The target was a NUDIX family hydrolase from Alphaproteobacteria: MKSRVLNAWTELVRPMFLRPKRTQVAALCLRPATGGPEVLLITSLDTGRWIVPKGWPIEGLSGPETALQEAWEEAGVRRARVEDEPVGVFGYGKRRKNGTVEPVETYVYRMLVDEISDSYPEAGRRKLRWVAPSEAANMVQEPQLQDLLRQL

The starting binder was a nanobody (VHH): EVQLVESGGGVVQPGRSLRLSCAASGFTVSDYSMHWVRQAPGKGLEWIGNIFFNGGTKYNPSLKSLVTISRDDSTNTLYLQMNSLRAEDTAIYYCARWGYGYERGGGFEYWGKGTLVTVSS

Here is the predicted structure of the unmutated complex.
Amino acid sequence: MKSRVLNAWTELVRPMFLRPKRTQVAALCLRPATGGPEVLLITSLDTGRWIVPKGWPIEGLSGPETALQEAWEEAGVRRARVEDEPVGVFGYGKRRKNGTVEPVETYVYRMLVDEISDSYPEAGRRKLRWVAPSEAANMVQEPQLQDLLRQL
Amino acid sequence: EVQLVESGGGVVQPGRSLRLSCAASGFTVSDYSMHWVRQAPGKGLEWIGNIFFNGGTKYNPSLKSLVTISRDDSTNTLYLQMNSLRAEDTAIYYCARWGYGYERGGGFEYWGKGTLVTVSS
């Protein structure tokens, strides 16, 4: 029953409105630090690469609200002031179950972090680092994300 | 094991109010975007609204003056308050947790069995 009802929603309603593009939302989390602002990087669960918190759009939530929810679930960002417009976009290839690579376009929302928690949904599943933007640019792999980080 | 159990449905007269409950186990409701969805007889699914981790709520524009979503973190329970009920509000009401493992860009990963609300004279 549970999977049948979920499949009906996803097969009937969602394809009509969401199928044309593969879009994600990312959180560019900043905090003040002695040597200047730091950005938050996390490791991806599938490859262990350094990335920013990100995920698929959430029904009912705007881009900024989705970014806040993802930063909470993946990195423990409890409260932040998020900008209404994306500051950039980056592409990456997402490995699918069948081994193919799907291109994904990720819209990045900048936010100033006000509160972090050590107790959050994915605690212990990812490494987290707060680093200077120039260092972050050397740690991530996506060229457009690198460019965005270097402009901070 | 993630479980969601809706309750509080029943037969109610038009114009009255009703509060539905969704007891969650296996996860903390305040960690996720939690949603209410309904299905009237012979119709498709209709999104009612959500509440997400920071307490923010969003509603289907056609319903926003009639419904309120809330949660009680101490009991891990999601609520749907419905006011001024009409015959067209007759439906099975589900609570659902938004997931991120869905290949098509997300979706409602976990659902309850639903609770039936019948609005009848």

The site centered on an acidic target helix, running from E65 to E74, and the preceding loop, W56 to L61. Around them lay the target's P121 and E122 and its basic residues R22, K94, R96 and K97. Numbering is sequential along each chain and follows no antibody scheme. Each variant carried replacements in the incumbent, the best binder up to that point. All structures and effects on binding were computed, and none was tested by experiment.

Y32->N replaced a CDR1 tyrosine that rested against target E73. According to the prediction, this variant bound worse than the incumbent. It yielded no reliable pose, but a short amide probably could not cover the helix as the ring had.

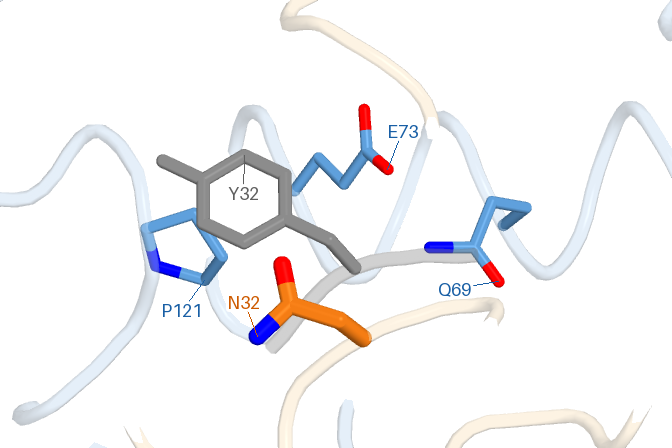
Y32->N near target Q69, E73 and P121, with the old side chain gray, the new one orange and target residues blue. Each close-up shows one of several predicted models, with close polar atoms joined by dashes; the text counts only contacts that most of the models share.

G56->L added a side chain at a CDR2 position that had no steady contact with the target. The computed result was a probable loss in affinity. The leucine could not be placed with confidence, so the cause remained unclear.

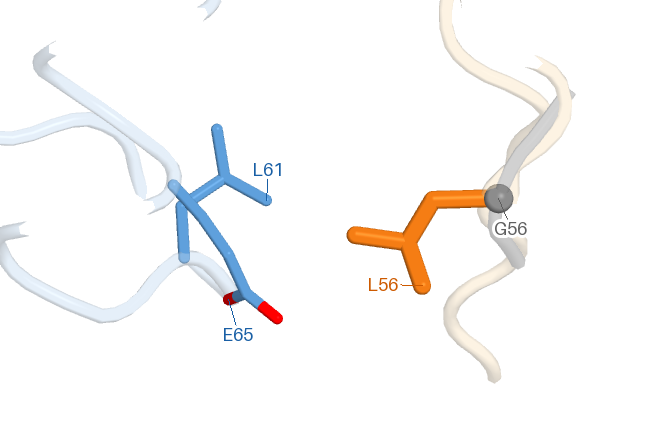
G56->L beside target L61 and E65.

N50->R + E103->H changed a CDR2 asparagine that grazed target E59 and L61, and a CDR3 glutamate that formed a salt bridge with target R96 and lay against K97. The pair was judged a loss for predicted binding. No dependable pose emerged, and either the bulky arginine or the missing negative charge could have been responsible.

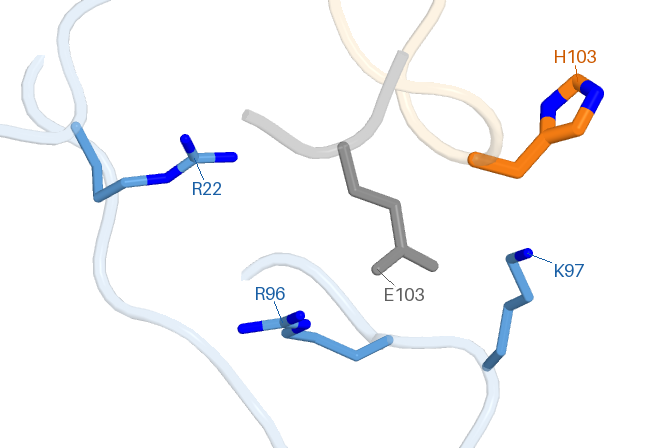
E103->H laid onto the incumbent's pose, with target R22, R96 and K97.

E103->Q changed only the glutamate paired with target R96. Versus the incumbent, it was predicted to bind worse. Its contacts were uncertain, but glutamine keeps nearly the shape of glutamate without the charge, which suggested that the charge mattered.

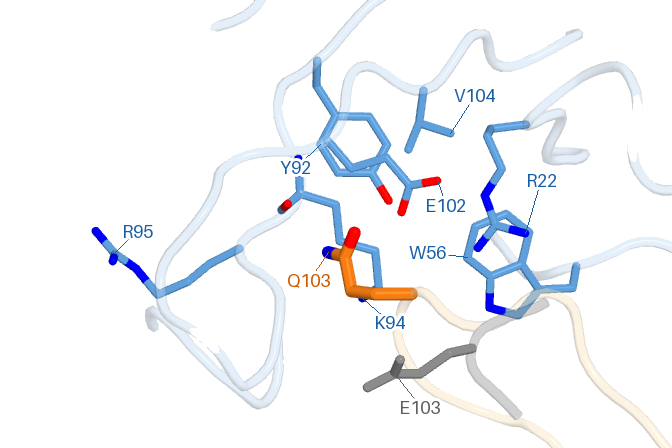
E103->Q laid onto the incumbent's pose, with target residues including R22, W56 and K94.

Y32->G removed the side chain lying on target E73 altogether. Under this replacement, the modeled affinity moved downward, and the pose was unresolved. Since asparagine had also fared worse, the likely common cause was loss of the ring's packing surface.

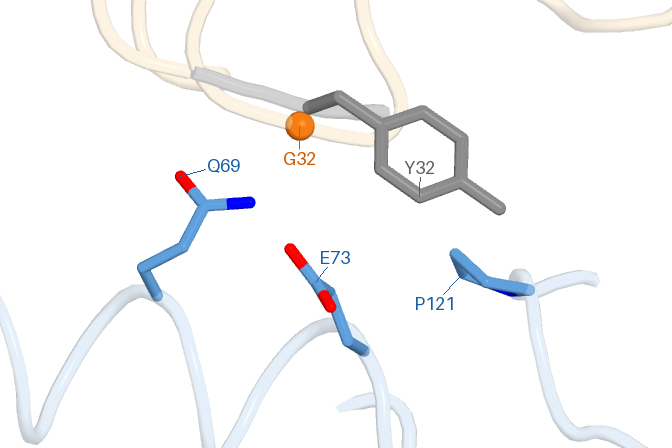
Y32->G superimposed on the incumbent's pose, near target Q69, E73 and P121.

K58->P + R104->P replaced a CDR2 lysine salt-bridged to target E65 and a CDR3 arginine whose backbone hydrogen-bonded to target R22. The prediction placed this variant below the incumbent, without a trustworthy pose. Proline restricts the backbone and lacks an amide hydrogen, so distortion of either loop may have added to the loss of the salt bridge.

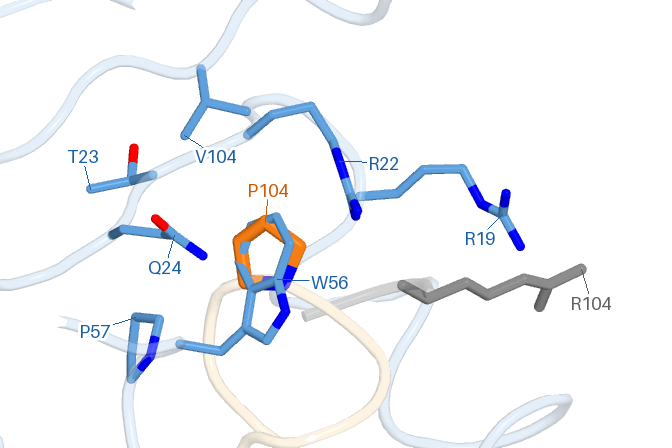
R104->P superimposed on the incumbent's pose, with target residues including R22, W56 and P57.

G106->E put an acid in place of a CDR3 glycine that brushed target W56. The calculation pointed to a loss in affinity. The complex was too uncertain to show why, though a charge may have been poorly accommodated beside the tryptophan. The starting design remained the incumbent.

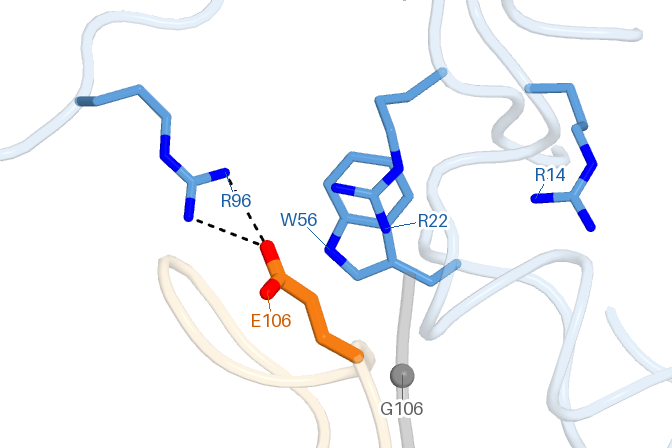
G106->E among target R14, R22, W56 and R96.

G56->L + Y100->K combined leucine at the noncontacting CDR2 glycine with replacement of a CDR3 tyrosine that leaned on target E73. The pair amounted to a predicted gain for binding and became the incumbent. K100 formed salt bridges with target E70, E74 and E122, despite the like charge of target R126 nearby, while L56 only grazed target E65. Because G56->L alone had been unfavorable, a positive charge among the clustered acids was the likelier explanation, although the lysine was never tried by itself.

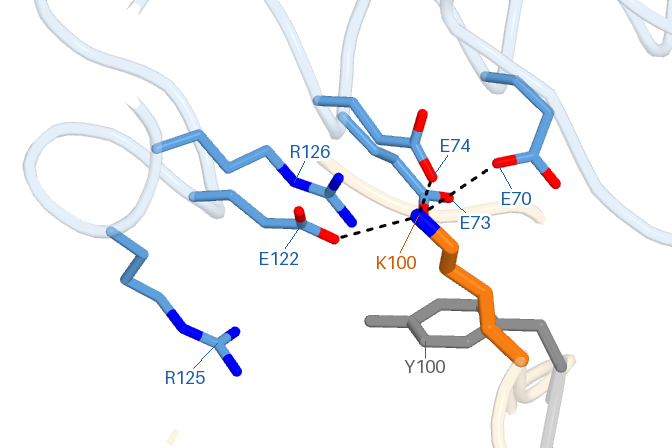
Y100->K among target E70, E73, E74, E122, R125 and R126.

F53->P + E103->T altered two loops. In CDR2, F53 lay across target L68, Q69, W72 and R78 and made a backbone hydrogen bond to Q69, while E103 now touched target K97 and bonded to its backbone. Versus the incumbent, the variant was expected to bind far worse. It had no credible pose. Losing so broad an aromatic contact was plausibly costly, but the two replacements could not be separated.

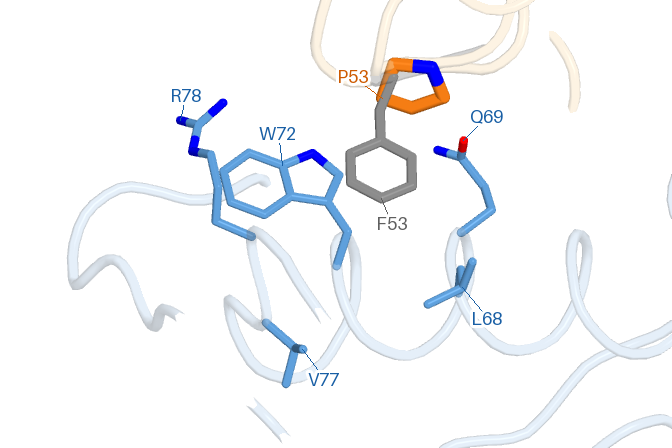
F53->P laid onto the incumbent's pose, with target L68, Q69, W72, V77 and R78.

D31->T + R104->E changed a CDR1 aspartate that touched target P121 and bonded through its backbone to target Q69 and W72, along with the arginine whose backbone met target R22. Under these replacements, computed affinity fell. T31 retained the W72 and P121 contacts but lost Q69, and E104 merely skimmed target R96. Binder K58 gained a bond to the backbone of target G60, but Y32 left target E73 and F53 lost its bond to target Q69. A looser hold on the helix may have explained the decline.

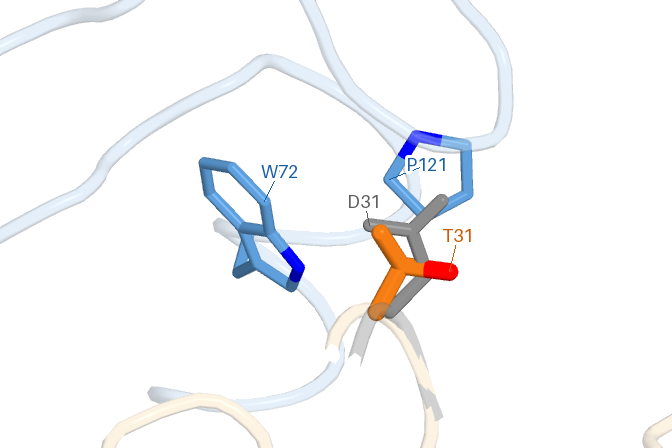
D31->T near target W72 and P121, with the old binder laid onto the new pose.

F52->L + W98->Y reduced a CDR2 residue touching target L61 and E65 and a CDR3 residue lying along target P57, I58 and E59. According to the prediction, the variant bound better, and both replacements were carried forward. L52 touched only target L61. Y98 preserved the tryptophan's packing and added hydrogen bonds to the backbone of target P57 and E59. Those bonds, the smaller residue at 52, or both could have helped.

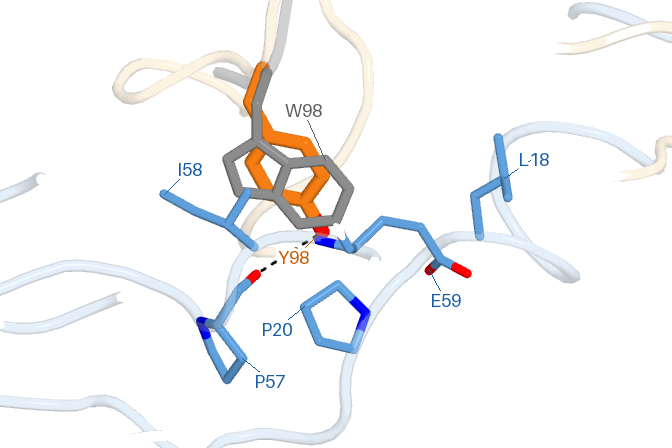
W98->Y near target P57, I58 and E59, with the old binder laid onto the new pose.

S33->K lengthened a CDR1 serine in light contact with target I58, L61, Q69 and E73. The estimate was a large loss in affinity. No pose could be trusted, but the space between the target's loop and helix was probably too tight for lysine, even with an acid nearby.

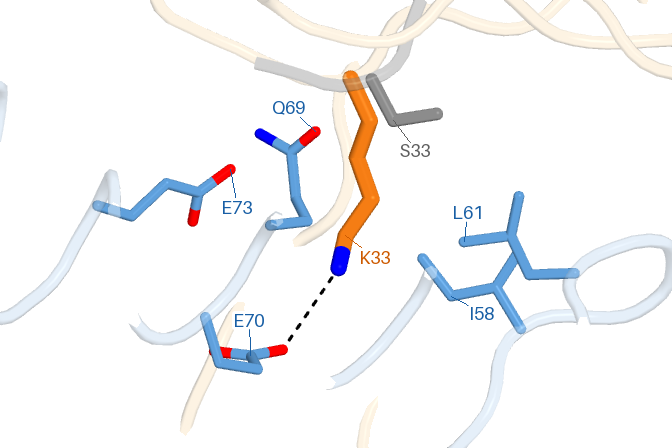
S33->K among target I58, L61, Q69, E70 and E73.

S33->A removed the hydroxyl from the same lightly contacting serine. This registered as a gain for modeled binding and was kept. A33 just reached target I58, Q69 and E73, and the pose shifted, so that binder N50 bonded to the backbone of target E59 while Y98 lost its contacts with target P57. Taken with the lysine result, this suggested a cramped position suited to a small nonpolar group, which costs less to shield from water than a hydroxyl.

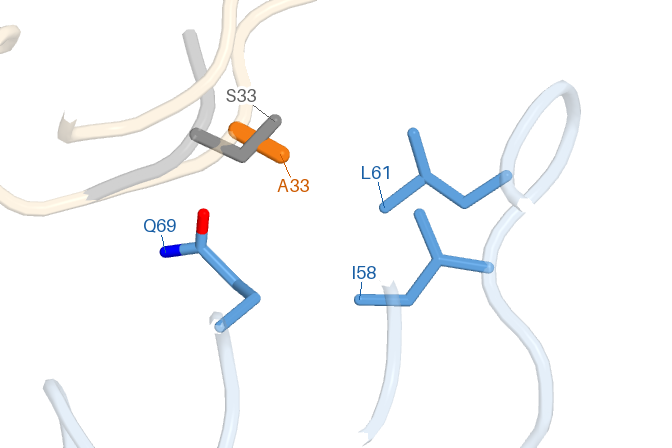
S33->A near target I58, L61 and Q69.

L52->T put a smaller, polar, beta-branched residue in place of the leucine touching target L61. Versus the incumbent, it was predicted to bind far better, and it became the new incumbent. T52 still rested on L61, but the pose moved and the backbone of binder G105 gained a hydrogen bond to target R22. A compact side chain may have let the nanobody settle more favorably, although the local contacts did not explain so large a gain.

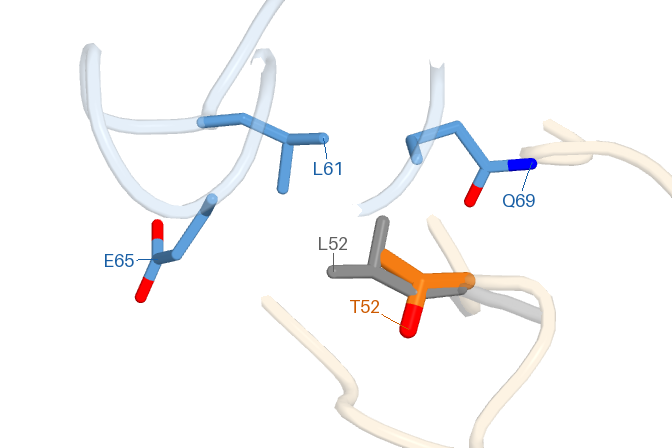
L52->T near target L61, E65 and Q69.

R104->W replaced an arginine that by now lay against target S3. Under this replacement, predicted affinity hardly moved, and the incumbent stood. The tryptophan spread over target R22, W56, K94, R96, E102 and V104. In the shifted pose, however, binder Y102 left target K94 and G105 lost its bond to target R22, so the new packing may only have offset the losses.

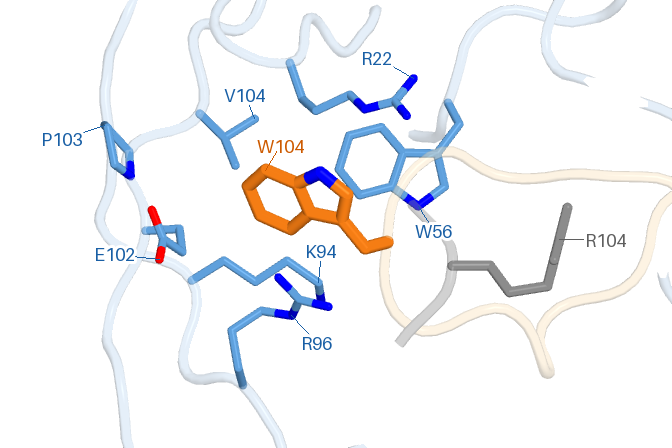
R104->W among target R22, W56, K94, R96, E102, P103 and V104.

G106->V added a branched nonpolar side chain where glycine had skirted target R22 and W56. By the prediction, it bound about as well as the incumbent, and it was not retained. Valine settled against target W56, but the pose shifted and binder G105 again lost its bond to R22, apparently trading one contact for another.

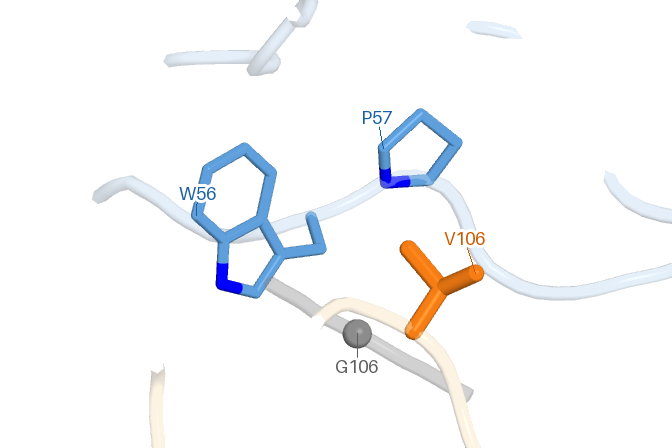
G106->V beside target W56 and P57.

D31->L replaced the aspartate that touched target P121 and made backbone bonds to target Q69 and W72. The computed verdict was a probable loss in affinity. The pose shifted, and L31 kept the W72 and P121 contacts but not the bond to Q69. Threonine had lost the same bond, suggesting that aspartate helped position this stretch of backbone.

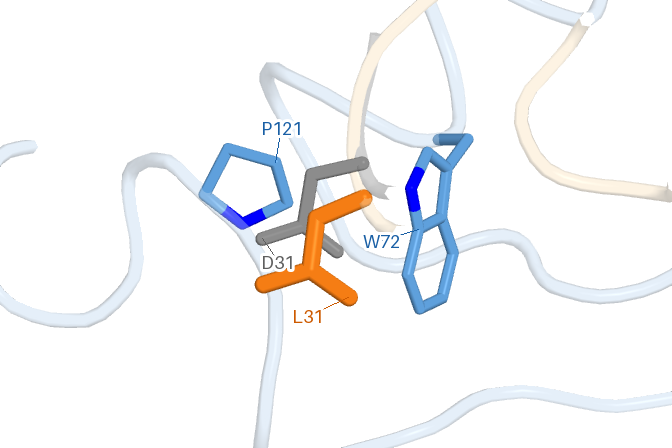
D31->L beside target W72 and P121.

The best design overall carried S33->A + F52->T + G56->L + W98->Y + Y100->K. It had a confidently modeled interface and was predicted to bind far better than the start.

Its sequence was: EVQLVESGGGVVQPGRSLRLSCAASGFTVSDYAMHWVRQAPGKGLEWIGNITFNGLTKYNPSLKSLVTISRDDSTNTLYLQMNSLRAEDTAIYYCARYGKGYERGGGFEYWGKGTLVTVSS

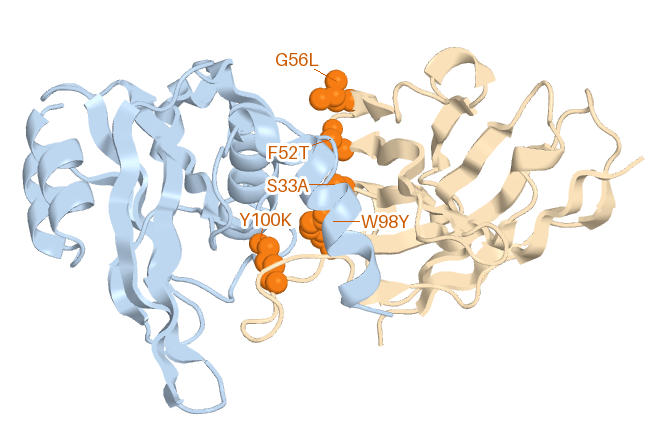
The final complex, with the target pale blue, the binder pale orange and side chains that differ from the start as orange spheres.

Against this target, the predictions favored a binder with lysine at 100, which in the final model paired with target E70, E73, E74 and E122. They also favored keeping E103 opposite target R96 and, less certainly, K58 opposite target E65. Along the helix, the preferred designs retained the binder's D31 and aromatic Y32 and F53. Between helix and loop, compact residues did best, with alanine at 33 and threonine at 52, while Y98, tried only in a pair, bonded to the backbone of target E59. Binder L56 touched target E65 but had shown no benefit alone.

The predictions disfavored lysine at 33, glutamate at 106, removal of the ring at 32 or the charge at 103, and the variants that put proline into contacting loops. Extra hydrophobic surface at 104 or 106 brought no expected gain.